Scientist: The target is ribosomal silencing factor RsfS from an Anaerolineae bacterium, possibly just one domain of it.

Target sequence: MTTPVQEQKTVAAGAAGAASLTSTELAHKIIDLVEDKQASNITLLDLRQISVLADYFVICTSESDRQTAAIVDSVAMDLKRGGTRPLNPAEGGKGAGWTLLDFADVVLHVFDPTTRQFYNLEELWKDAPVVVKIQ

Starting minibinder: MESEVKALIEELKKVVKKYAESGGSREYYIELLEVLMKIFKNNPNISEEDKEEIKEIFRESREISREAARKLQQ

In silico complex, binder last:
Amino acid sequence: MTTPVQEQKTVAAGAAGAASLTSTELAHKIIDLVEDKQASNITLLDLRQISVLADYFVICTSESDRQTAAIVDSVAMDLKRGGTRPLNPAEGGKGAGWTLLDFADVVLHVFDPTTRQFYNLEELWKDAPVVVKIQ
Amino acid sequence: MESEVKALIEELKKVVKKYAESGGSREYYIELLEVLMKIFKNNPNISEEDKEEIKEIFRESREISREAARKLQQ
């Protein structure tokens, strides 16, 4: 009854059948897109060895709702053009300083500064390697 | 010890299912992360078996969400 699906490792998940991105490539693409929109404190967590929620978290800080919308729209539109869609609508729920885009193997978290400090996802997953850290 | 962790894991299952069925509602995602924080903050010695159960909950949920997203795209 308890079935840990250890044998089905989707290391190249995120690739759709048409020359798609691996989860690692998708994560780095998202990093580039959020950086282009001036997000700060950009952190890429490699969760593959602890594999609780995803292969990677991209975590970044936005200073305003307008900047958050720009970041989210840019990431969603660019990846949609490449055939990758999030599992959740970006406009779900009223923003309390935390917006997420769930691409299954990679999850983008956009926080305002206060909410980022409150949830402190980096501490929750402190055993995950930090692959990228951009101030 | 085991009853508290098992209860939180059962709560996590329910919230993760709500998240998947809602099409990825942010409010349910916030709720599931809050349950995760309770599990790990209140139980620093959580067993590897319970960690694996948590991982499986999320893997199953992602499969549900992928199927739902595929249907919307047709």

Colleague: Every structure and binding outcome here is a prediction, with no measured affinity behind it.

Scientist: Would the binder mutation F40H be expected to tighten or loosen the grip on the target?

Colleague: Tighten it greatly, by prediction, making this the running best. The starting design has no reliable pose, whereas H40, in helix 2, rests against target L124. A smaller, more polar ring may suit that spot, though there are no earlier contacts to compare.

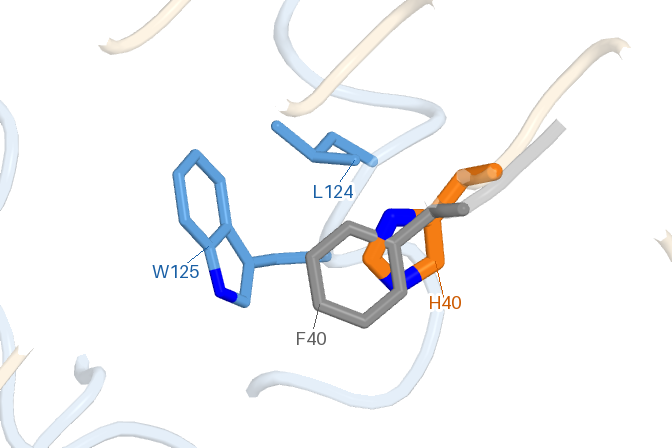
F40H near target L124 and W125, with the old side chain gray, the new one orange and target residues blue. Dashes in these pictures mark polar contacts in a single prediction; some don't hold up in repeat predictions, and the text doesn't count them.

Scientist: Is Y29F tolerated without loss of predicted affinity?

Colleague: No, much of it is lost. Y29, in helix 2, lies against target L53, L100, D102 and V107, and with phenylalanine no convincing pose emerges. The hydroxyl may matter in this design, although it has no evident hydrogen bond to the target.

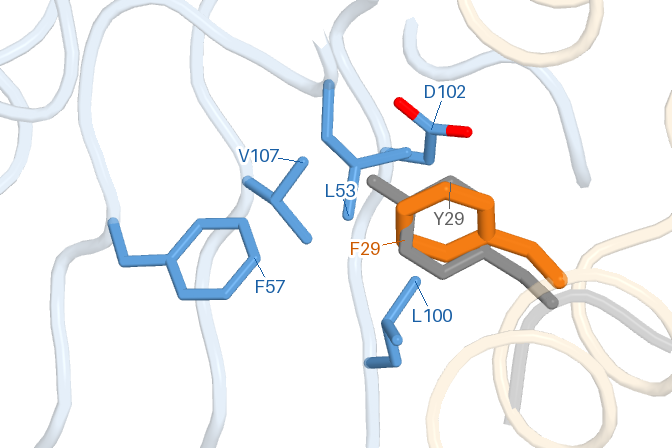
Y29F laid onto the earlier pose, among target L53, F57, L100, D102 and V107.

Scientist: What's the modelled binding outcome of R26N?

Colleague: A large improvement, so it is carried forward. In helix 2, arginine only leans on target L100. Asparagine keeps that contact and hydrogen-bonds to the backbone of target P89 and L100, while binder L32 gains contact with target L53. The short amide probably suits backbone groups this close.

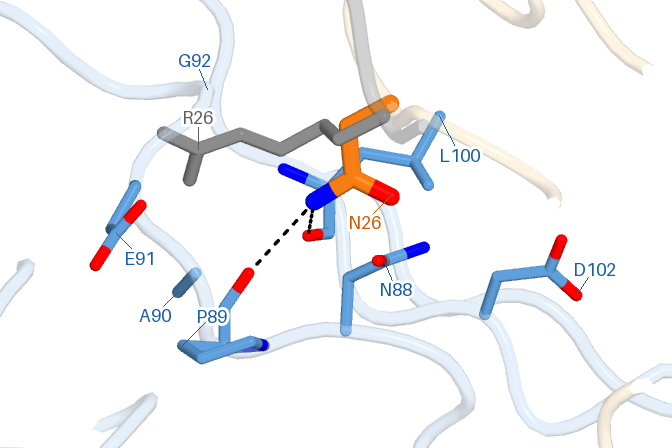
R26N beside target N88, P89, L100 and D102.

Scientist: Describe the change in predicted affinity from G24A.

Colleague: It falls. The backbone of binder loop residue G24 hydrogen-bonds to target N88, which alanine only grazes. Contacts elsewhere rearrange too, with binder Y19 losing its hydrogen bond to target D102. Glycine may allow a loop shape that alanine disfavors.

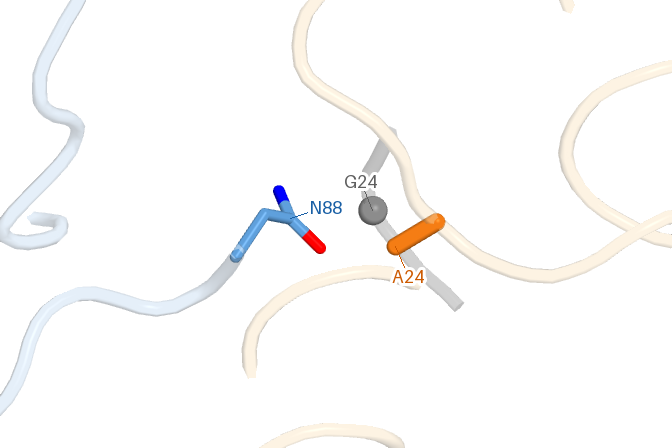
G24A next to target N88.

Scientist: True or false: K55G would boost predicted affinity.

Colleague: False; it stays about level, and K55 remains. This helix 3 lysine sits against target V52 and glycine hardly reaches it, so that contact seems to contribute little.

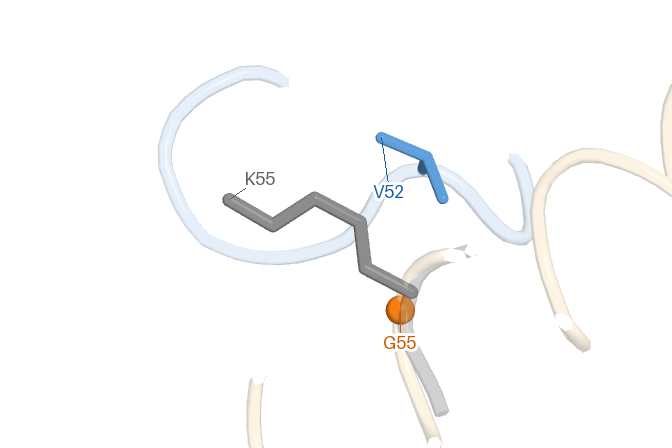
K55G next to target V52.

Scientist: Would E34V strengthen or weaken the modelled hold?

Colleague: Weaken it sharply. E34, in helix 2, both touches and hydrogen-bonds to target Y119, and the valine design has no dependable pose. Valine cannot supply that bond and is less suited to a helix; either could contribute.

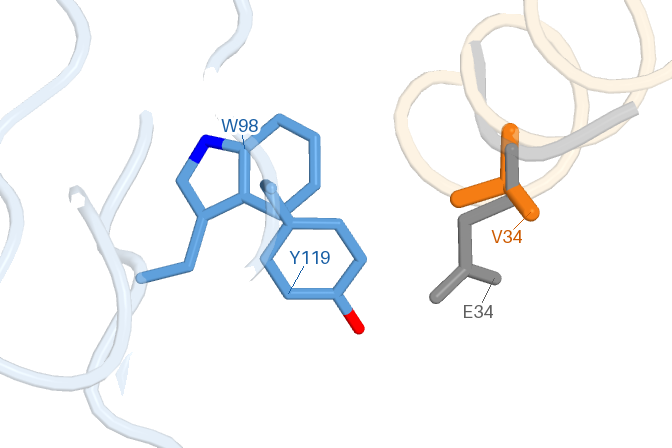
E34V laid onto the earlier pose, near target W98 and Y119.

Scientist: Is Y29F+L72A tolerated, according to the predictions?

Colleague: Yes, predicted affinity even improves, and both mutations join the running best. F29 keeps tyrosine's contacts with target L53, L100 and V107 and adds F57, a fittingly nonpolar group. In helix 3, L72 presses on target R85, while alanine merely brushes R85, P86 and L87. Binder Q73 gains a hydrogen bond to the target's R85 backbone, perhaps because there is more room, though binder Y19 loses its bond to target D102. Y29F alone fared badly before R26N was present, so context seems to matter, and neither mutation can take sole credit.

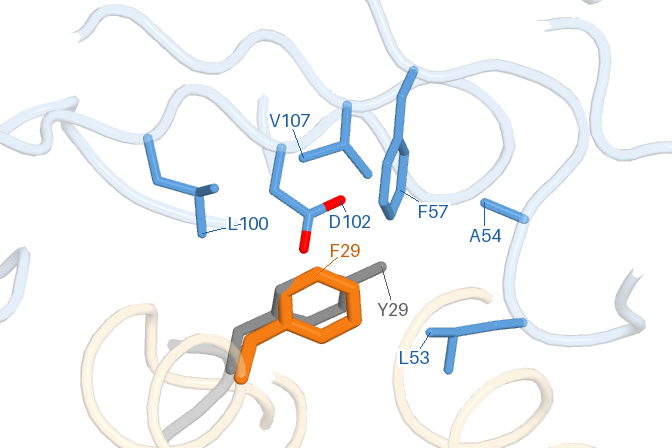
Y29F among target L53, F57, L100, D102 and V107.

Scientist: What does A69L do to computed binding?

Colleague: It reduces it. A69, in helix 3, only skims target L87 and A104, while leucine sits against target P86 and L87. The extra contact doesn't explain the decline, though crowding of the target loop is possible.

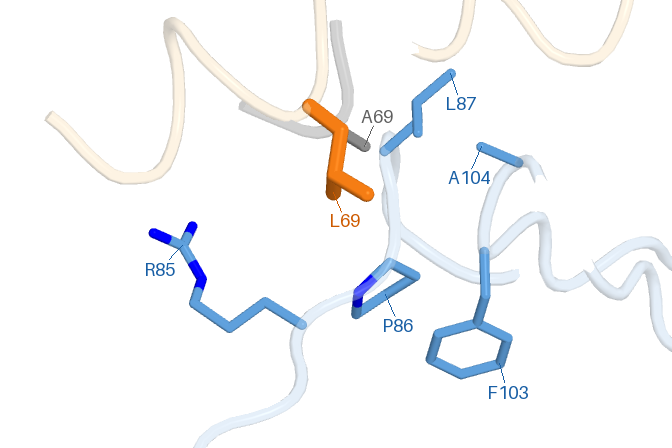
A69L near target P86, L87 and A104.

Scientist: How does predicted affinity respond to R62F?

Colleague: It drops steeply. From helix 3, R62 forms salt bridges with target D55 and D105, hydrogen-bonds to the target's V52 backbone and touches its A54. Phenylalanine gives no trustworthy pose, plausibly because an uncharged ring cannot serve this acidic patch.

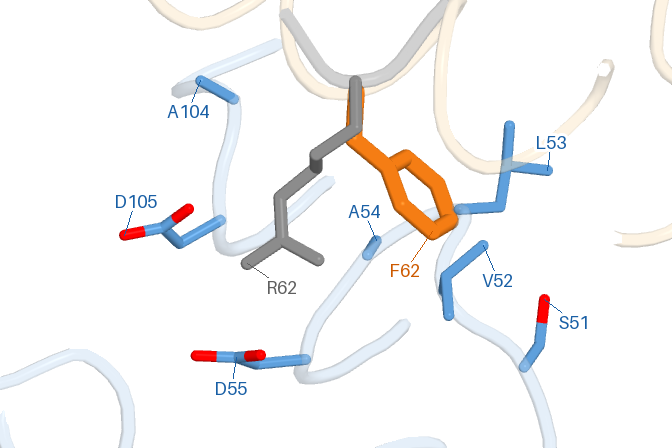
R62F laid onto the earlier pose, near target V52, A54, D55 and D105.

Scientist: True or false: Q73N is predicted to raise affinity.

Colleague: False; it is essentially unchanged, so Q73 stays. Both amides hydrogen-bond from the end of helix 3 to the target's R85 backbone, and asparagine also nestles against that residue. Either length appears adequate.

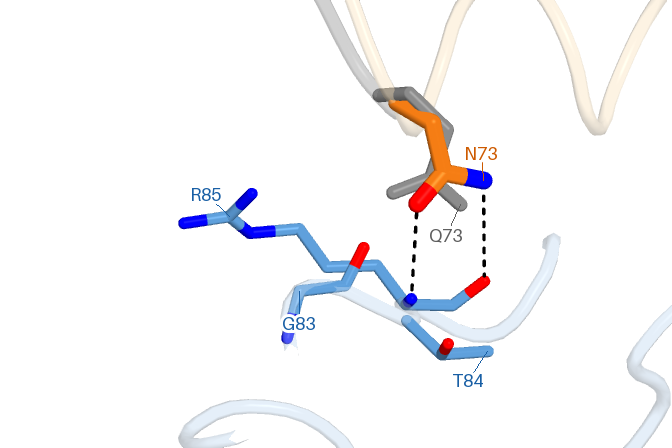
Q73N beside target G83, T84 and R85.

Scientist: Should we expect a tighter or looser grip from S65R?

Colleague: The predicted grip is looser. S65, in helix 3, touches target A104. Arginine adds a salt bridge with target D102, contact with target L87, and hydrogen bonds to the target backbone at L53 and A104. Binder F29, however, loses target F57. The bulky side chain may disturb the nonpolar packing nearby, outweighing its new bonds.

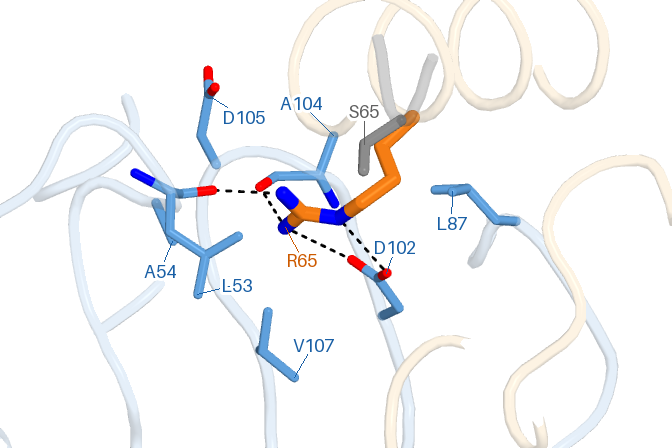
S65R among target L53, L87, D102 and A104.

Scientist: Can the binder take L32F+A69L without losing predicted affinity?

Colleague: No, it loses some. In helix 2, F32 touches target L53 just as leucine does, and L69 rests on target L87, which alanine scarcely meets. Binder R62 trades target V52 and A54 for L53 and D102, and binder K55 also leaves target V52. A69L is unfavorable alone, so the effect of L32F is unclear.

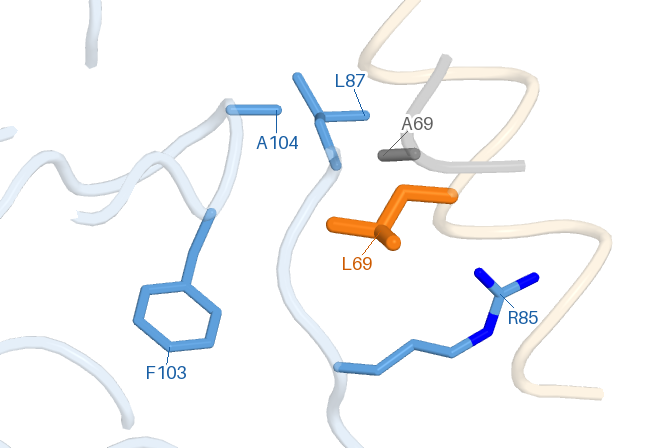
A69L, from the double mutant, near target R85, L87, F103 and A104.

Scientist: What's the predicted outcome of E27R?

Colleague: A reduction in binding. E27, in helix 2, has no lasting target contact, while R27 lies against target E91 and hydrogen-bonds to it through the binder backbone. Meanwhile binder F29 loses target F57, and binder R62 shifts from target V52 and A54 toward L53, D102 and A104. The new contact may come at the cost of the overall fit.

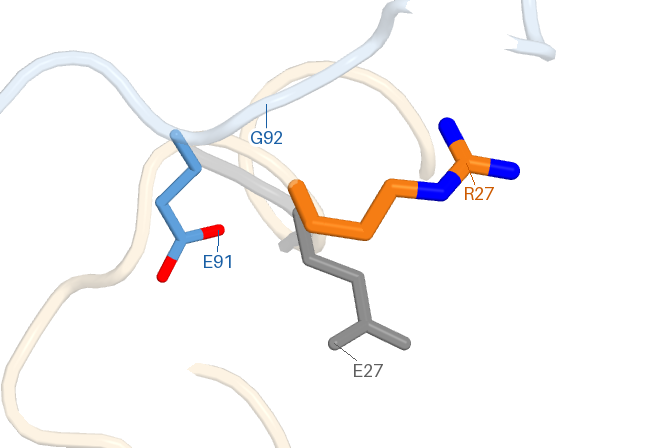
E27R beside target E91 and G92.

Scientist: Describe what I30W does to predicted affinity.

Colleague: It falls a long way. Both residues reach from helix 2 to target G93, W98 and L100. With tryptophan, though, binder N26 loses its hydrogen bond to the target's L100 backbone, and binder E34 loses target Y119 altogether. The large ring probably pushes these neighbors away, and binder Y19 and F58 gaining target contacts does not compensate.

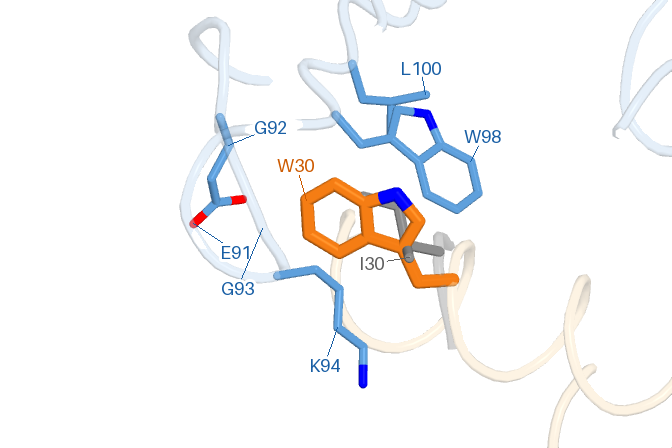
I30W among target G93, K94, W98 and L100.

Scientist: True or false: R59E would improve modelled binding.

Colleague: False; it holds roughly steady, and R59 is kept. Either side chain leans from helix 3 onto target V52, suggesting that charge matters little here.

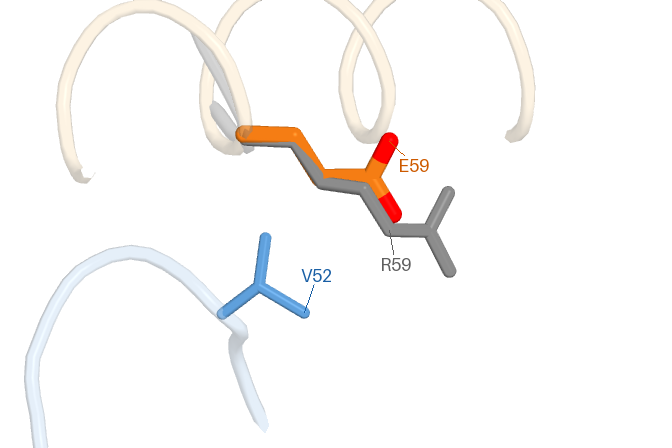
R59E next to target V52.

Scientist: Would R62M tighten or loosen the predicted grip?

Colleague: Loosen it greatly, leaving no credible pose. Methionine is long and flexible, but cannot replace arginine's salt bridges to target D55 and D105 or its hydrogen bond to the target's V52 backbone. Together with R62F, this suggests the charged, hydrogen-bonding tip is what counts.

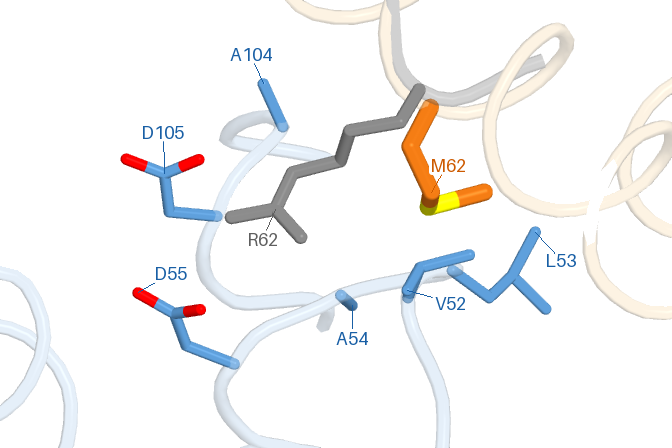
R62M laid onto the earlier pose, near target V52, A54, D55 and D105.

Scientist: Is A69V tolerated without loss of computed affinity?

Colleague: No, it declines. Valine contacts target L87, F103 and A104 more fully than alanine. Binder Y19 regains its hydrogen bond to target D102, but binder Q73 loses its bond to the target's R85 backbone. As with leucine, added bulk seems unwelcome here.

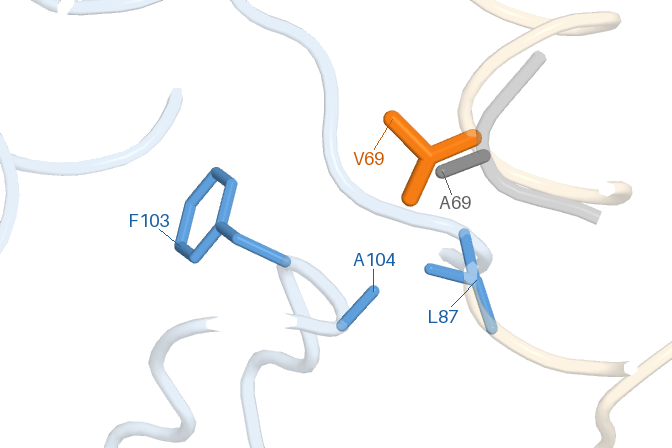
A69V near target L87, F103 and A104.

Scientist: Which design comes out best overall?

Colleague: The one carrying R26N+Y29F+F40H+L72A, which has a confidently modelled interface and is predicted to bind far better than the start.

Its sequence: MESEVKALIEELKKVVKKYAESGGSNEYFIELLEVLMKIHKNNPNISEEDKEEIKEIFRESREISREAARKAQQ

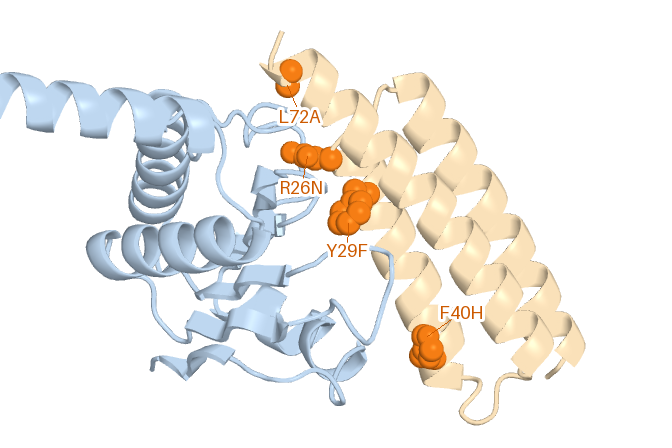
The whole final complex, with the target pale blue, the binder pale orange and side chains that differ from the start as orange spheres.

Scientist: So what does this target want from a binder?

Colleague: The predictions favor a nonpolar face on helix 2. Binder F29 and I30 cover the target's strand residues F57, W98, L100 and V107, with F29 favored only in the design that also has N26 and A72. Binder L33, L36, M37 and H40 cover the target surface formed by W98, Y119, L121, L124 and W125, though of those binder positions only 40 is varied.

Around that face they favor well-placed polar groups: binder G24 and the short amide of N26 at the target's N88 and P89 loop, binder E34 at target K94 and Y119, and binder R62 at target D55 and D105. An amide at binder position 73 reaches the target's R85 backbone, while binder positions 55 and 59 appear forgiving.

They disfavor nonpolar replacements for binder E34 or R62, arginine at binder position 27, and extra bulk at binder positions 24, 30, 65 and 69, where a larger side chain lowers predicted affinity even when it adds contacts.